Biochemist: What surface does this minibinder cover on its target, the ribonuclease VapC from unclassified Chloroflexota?

The target sequence is: MTSYFLDTSALVKHYRSEAGSKRVDAIFADAQSKIIISGLAIVEIASAFQRLKNQGDIDDAVLNHALDRFTADATGRLAVVSVDDESLHTARGLVLKHNLRTLDALQLTSAVKSKAQSPVFVAADDNLLAAAKAEGLVTLNPLEQSPTPPEAAPDSPPQ

The starting binder is: SELERAFRRLARRAERLVELVDEAAENGLEKDPDMQKQIASAFRVYKKADATFLRLKREARERRQ

Computed backbone of the complex, before any changes:
Amino acid sequence: MTSYFLDTSALVKHYRSEAGSKRVDAIFADAQSKIIISGLAIVEIASAFQRLKNQGDIDDAVLNHALDRFTADATGRLAVVSVDDESLHTARGLVLKHNLRTLDALQLTSAVKSKAQSPVFVAADDNLLAAAKAEGLVTLNPLEQSPTPPEAAPDSPPQ
Amino acid sequence: SELERAFRRLARRAERLVELVDEAAENGLEKDPDMQKQIASAFRVYKKADATFLRLKREARERRQ
């Protein structure tokens, strides 16, 4: 069993086909994957789809369908990490340490709170991935091929 | 369903909280006492909705056994 924390930049790829969707869909397709999201992910995913609608890329029907699918997952399979008072204090520290936007720091805080499950931090944002690596998380960018150190197989989870 | 309605309520509370945090950042009001009070109030309401959602989600998972 592998635990994944999906930042919103990765999470949206399951609900709309785009670059990196194949990798994220594979995480969802594996019933042995544990998938963790922030309690604020609903705001961020709704914002992302609203922006696509405002740009004319999708209509109301596509947006509502995506949000319904997300709601079904969030009420079922997805593990949702609570945002509490300690989360806000930790996030402020991460904002200052890594020059992160507040919402990105809250996403990373939620992943750090799940560190006992050794989640792979999945995001399509290089600055956020670098911050996650600096906080001791294993990272995965769904936009990249499954690169490994030389001689290692991409499906071999050393950790 | 009751679980879905709880999730949508949680979503609305989270949206309000994020709006206030963004407003504070945009206007340099992070340390303004009135803004801090509004954020604290929105966060309390968010935490109640979060607790309700998580309880209902746990109960729904237990029924599927």

Structural biologist: Its two helices cover a largely nonpolar patch, including target I42, V43, F70 and T75, and a neighboring stretch from S82 to D85. All structures and binding effects here are computed estimates that experiments would have to confirm.

Biochemist: Taking the best design so far as the parent sequence, what does R8T do?

Structural biologist: The predicted effect is neutral, so the parent sequence stays. In the binder's first helix, R8 forms a salt bridge with target D68. Threonine makes no lasting contact, suggesting that bridge is dispensable.

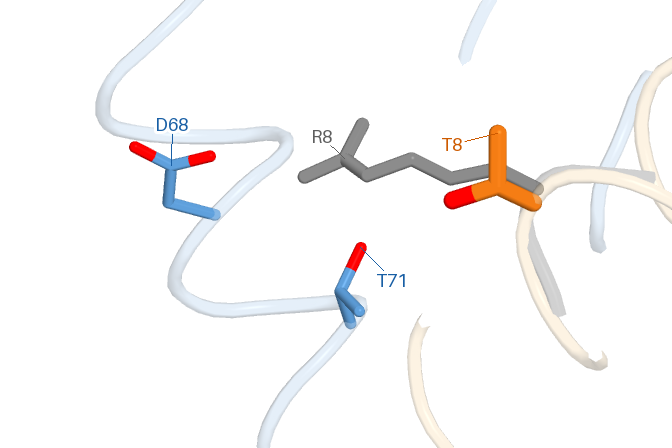
R8T near target D68 and T71, with the old side chain gray, the new one orange and target residues blue. These views use one predicted model apiece and draw its polar contacts as dashes; the description keeps to bonds found in a majority of the models.

Biochemist: What about L3N, F43L and Y46L together?

Structural biologist: They are predicted to impair binding severely. Binder L3 rests on target T75, while in the second helix F43 covers target V83, D84, D85 and L88, and Y46 meets L40 and V83. The candidate cannot be placed reliably. Losing two aromatic rings may leave gaps, but no single change can be blamed.

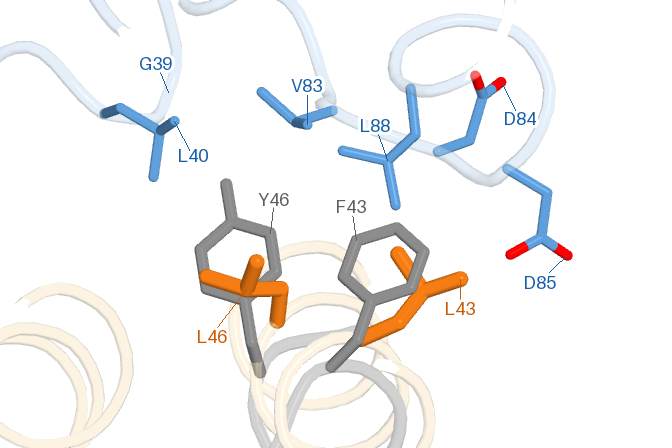
F43L and Y46L overlaid on the parent pose, near target L40, V83, D85 and L88.

Biochemist: And V18Y, in the first helix?

Structural biologist: Predicted binding is about the same. Tyrosine keeps valine's contacts with target V43 and L103 and adds L40, but binder Y46 loses L40 and binder V21 loses target T102. The bigger ring seems merely to redistribute packing.

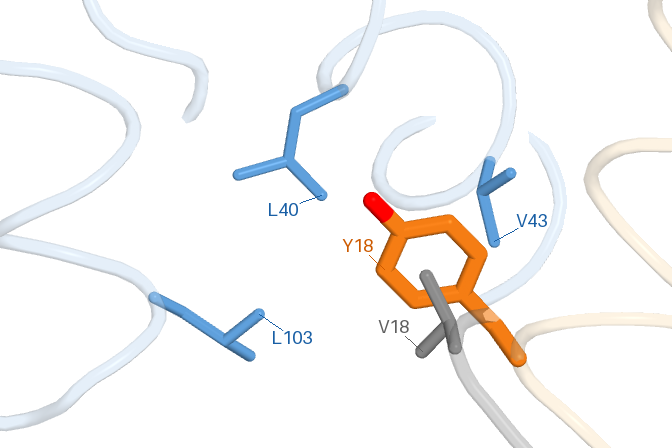
V18Y beside target L40, V43 and L103.

Biochemist: How does D50P fare?

Structural biologist: Its predicted effect is negative. Binder D50 hydrogen-bonds to target S82, and with proline no dependable binding arrangement emerges. Proline's side chain cannot make that bond and may distort the second helix.

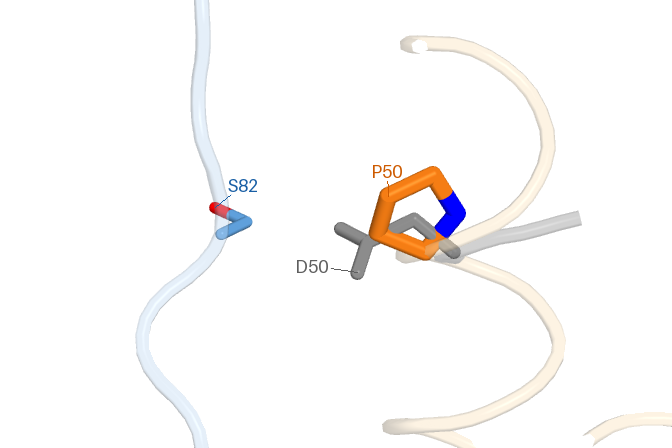
D50P beside target S82.

Biochemist: What happens with L3R?

Structural biologist: Little changes in predicted binding. Leucine's packing against target T75 gives way to a hydrogen bond with that residue's backbone, apparently an even trade. The starting design remains the parent sequence.

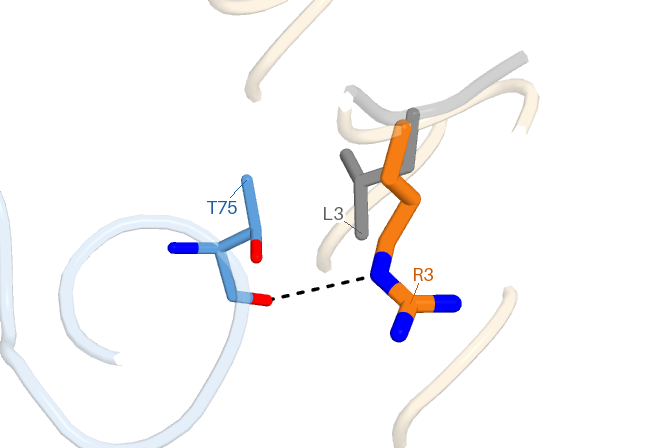
L3R beside target T75.

Biochemist: Suppose a candidate combines A11N, Y46E and R64K.

Structural biologist: The predicted effect is strongly negative, and the binder's placement becomes uncertain. In the parent sequence, A11 sits against target I42, Y46 against L40 and V83, and R64 only grazes G76. Putting polar or charged groups against nonpolar surface is plausibly costly, though the three contributions cannot be separated.

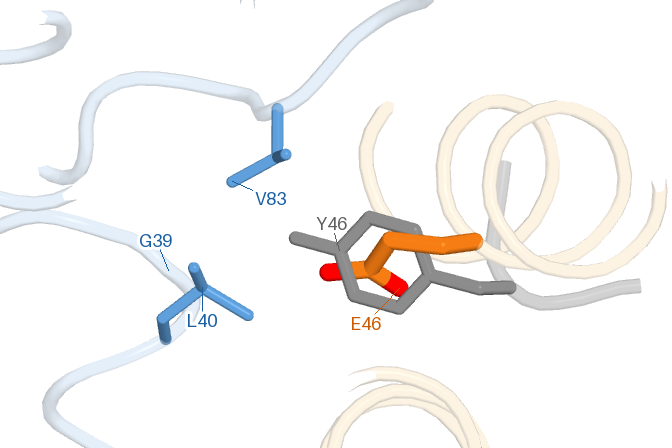
Y46E near target G39, L40 and V83.

Biochemist: And K47A alone?

Structural biologist: It is predicted to impair binding. Alanine removes the second helix's salt bridge to target D85, and the candidate has no convincing docked position. This charge pair appears to matter more than the one at binder R8.

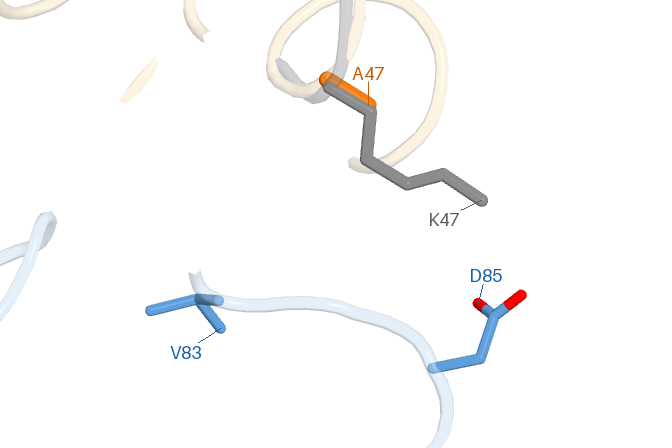
K47A overlaid on the parent pose, near target V83 and D85.

Biochemist: What comes of E4M, D22E and F43M?

Structural biologist: Together they are predicted to improve binding greatly, giving a new parent sequence. Where binder E4 only brushed target T75, M4 lies against T71 and T75. Binder E22 reaches target L103, whereas the shorter aspartate had no stable partner, and M43 keeps phenylalanine's contacts. Binder V21 also shifts from target T102 to L88. Broader packing may explain the gain, but the credit belongs to the set.

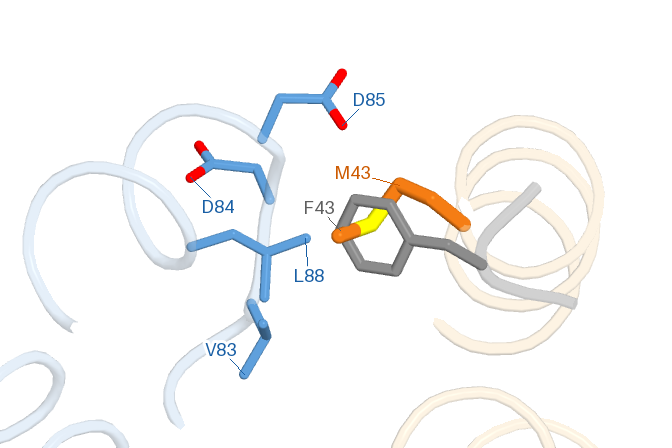
F43M against target V83, D84, D85 and L88.

Biochemist: From there, what does K57E do?

Structural biologist: A large negative effect is predicted, with no trustworthy pose. Binder K57, in the second helix, lies against target T75 and G76 and hydrogen-bonds to the backbone of A74 and L78. Lysine can donate to backbone carbonyls, which would probably repel glutamate.

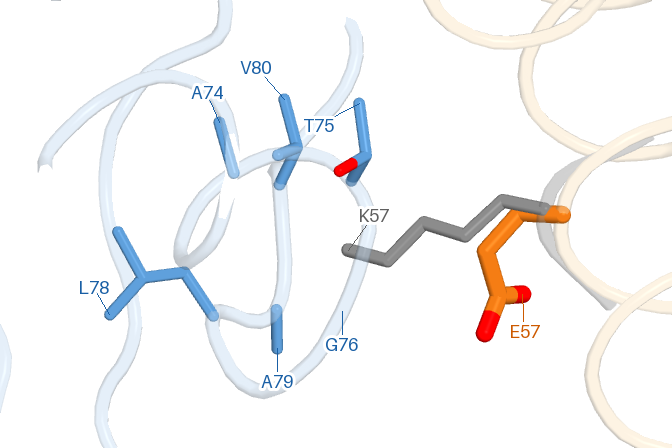
K57E overlaid on the parent pose, near target A74, T75, G76 and L78.

Biochemist: And K31D, in the binder's loop?

Structural biologist: This change is predicted to improve binding and is carried forward. Lysine had no regular partner, while aspartate forms a salt bridge with target R92. The benefit could come from that pairing or simply from removing a positive charge near the arginine.

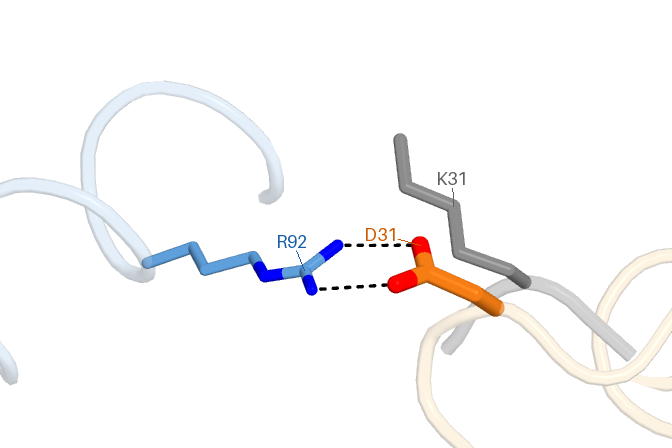
K31D beside target R92.

Biochemist: How about R61Y?

Structural biologist: The predicted effect is neutral, and it is not kept. Neither side chain, late in the second helix, engages the target consistently.

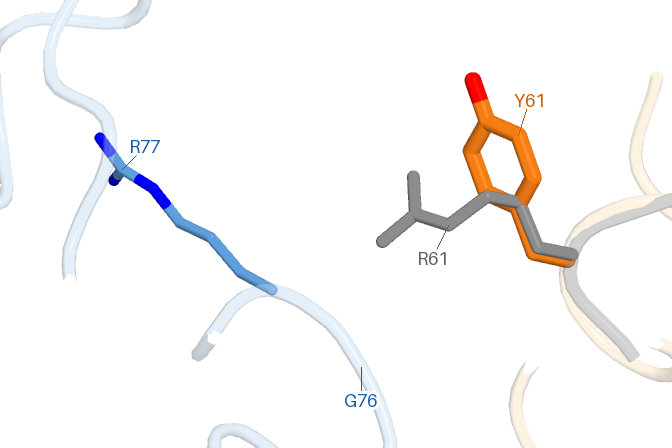
R61Y near target G76 and R77.

Biochemist: What does F53H do?

Structural biologist: It is predicted to impair binding sharply. Binder F53 presses against target T75, whereas histidine only skims A74 and T75. The smaller, more polar ring probably covers this patch poorly.

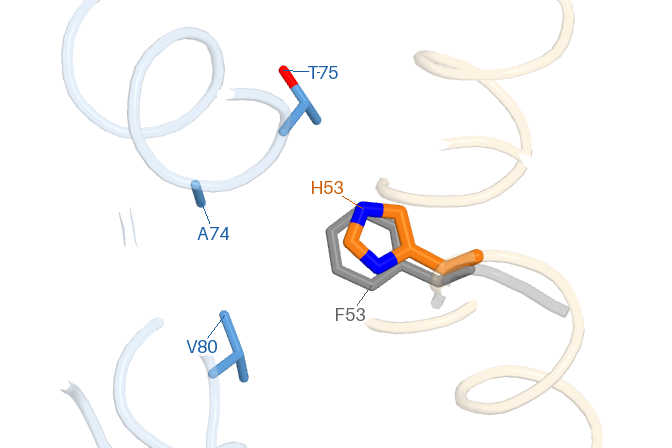
F53H near target A74, T75 and V80.

Biochemist: And A14M, back in the first helix?

Structural biologist: The predicted effect is positive, so it joins the parent sequence. Alanine scarcely reaches target G39, L40 and V43; methionine settles against them and V83, apparently filling a nonpolar gap. Binder Y46 also gains a hydrogen bond to the target's V83 backbone, although binder V18 loses contact with L40 and V43.

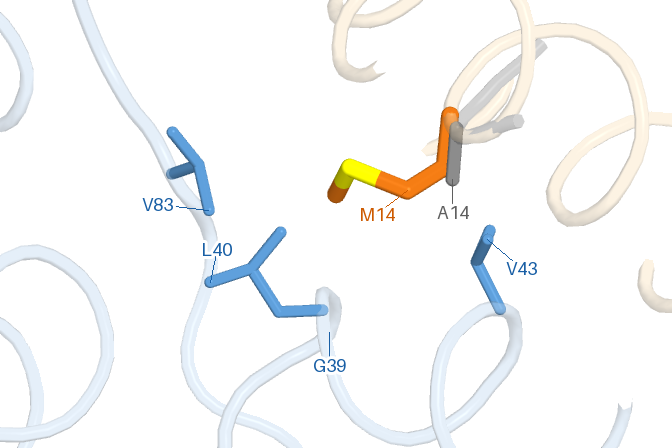
A14M among target G39, L40, V43 and V83.

Biochemist: What about R64H?

Structural biologist: Binding is predicted to hold steady, and the parent sequence stays. Near the binder's end, arginine only grazes target G76, so histidine seems to forfeit little by losing touch.

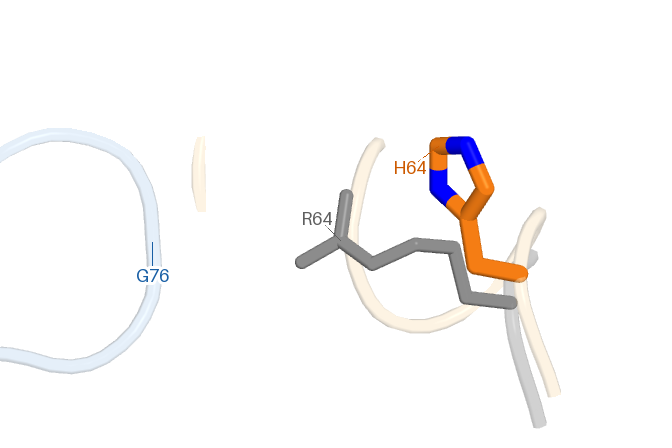
R64H near target G76.

Biochemist: How does a candidate with E30R, D31A and L54Y compare?

Structural biologist: It is predicted to impair binding. Both loop positions lose target R92, and Y54 lacks leucine's faint contact with target V80 and S82. Binder D50 trades its S82 hydrogen bond for packing, binder E15 loses target V43, and binder F53 gains target V80. A more positive loop may suit R92 poorly, but that cause is not isolated.

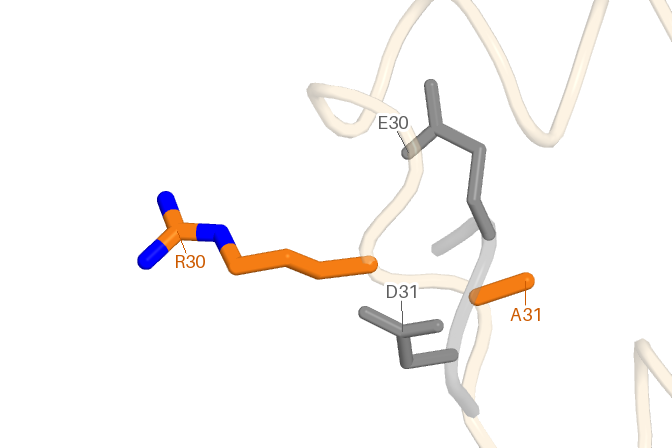
E30R and D31A, with the parent binder overlaid on the candidate's pose.

Biochemist: And D31S by itself?

Structural biologist: Its predicted effect is neutral, so D31 stays. Serine gives up the salt bridge to target R92 at no evident cost, suggesting that K31D helped largely by removing lysine.

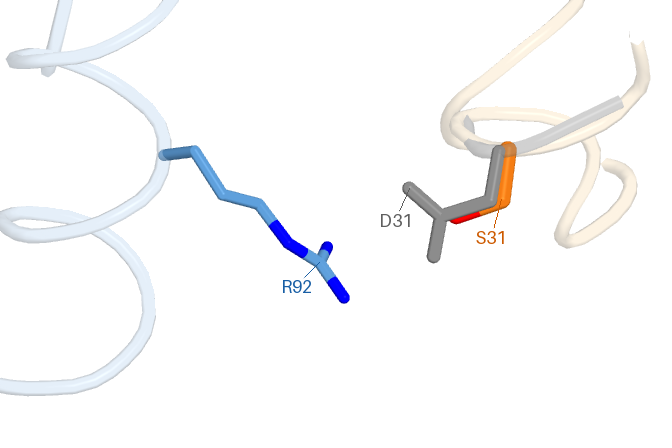
D31S near target R92.

Biochemist: What follows from Y46W?

Structural biologist: The predicted effect is strongly negative. Tryptophan contacts target S82 and V83 but loses tyrosine's hydrogen bond to the V83 backbone. The site probably needs tyrosine's hydroxyl, its slimmer shape, or both.

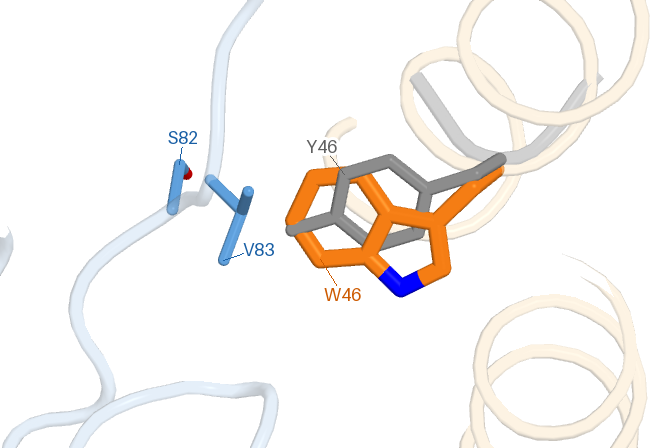
Y46W beside target S82 and V83.

Biochemist: What about M14W, E15Y and D31E?

Structural biologist: Predicted binding is essentially unchanged, and none is retained. Binder W14 keeps target G39, L40 and V83 but loses V43, which binder V18 regains. Binder Y15 still meets V43, and E31 preserves the bridge to target R92. The larger residues seem to cover much the same surface.

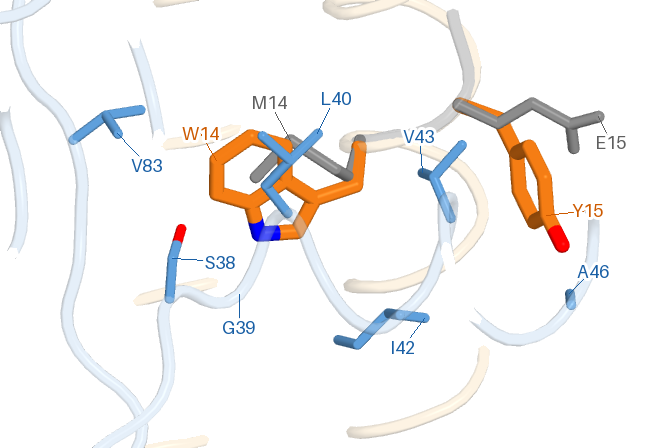
M14W and E15Y near target G39, L40, V43 and V83.

Biochemist: And D50S?

Structural biologist: No appreciable effect on binding is predicted, so the parent sequence stands. Serine keeps the hydrogen bond to target S82, while binder F53 gains target V80 and binder E15 loses target V43. Negative charge therefore seems unnecessary here.

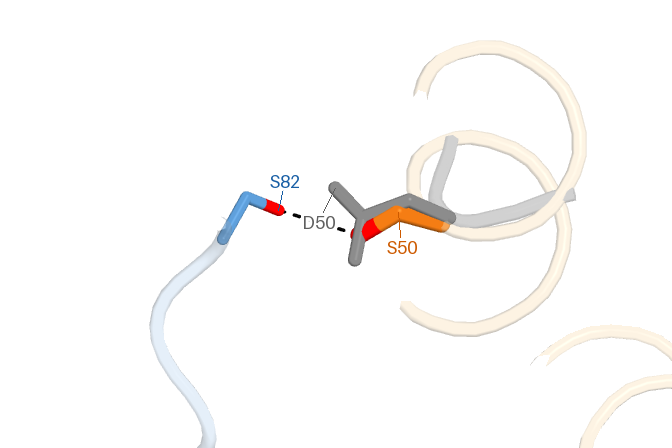
D50S beside target S82.

Biochemist: Which design comes out best overall?

Structural biologist: The one carrying E4M, A14M, D22E, K31D and F43M, which is predicted to bind far better than the start.

Its sequence is: SELMRAFRRLARRMERLVELVEEAAENGLEDDPDMQKQIASAMRVYKKADATFLRLKREARERRQ

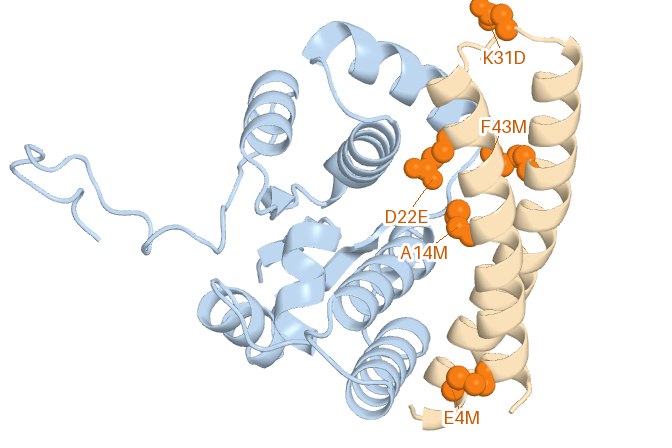
The final complex, with the target pale blue, the binder pale orange and changed side chains as orange spheres.

Biochemist: So what does this target want from a binder?

Structural biologist: On the first helix, the predictions favor nonpolar coverage, notably methionine at binder position 14 against target L40, V43 and V83. Binder F7 covers target I42 and F70, though it is never varied. Binder M4, E22 and second-helix M43 are favored as a group.

The second helix appears more exacting. It does best with tyrosine at 46 for the target's V83 backbone, lysine at 47 for D85, a small hydrogen-bonding residue at 50 for S82, phenylalanine at 53 for T75, and lysine at 57 for the A74 and L78 backbone.

The predictions argue against positive loop charge near target R92 and, in the binder, against tryptophan at 46, alanine at 47, proline at 50, histidine at 53 and charge reversal at 57.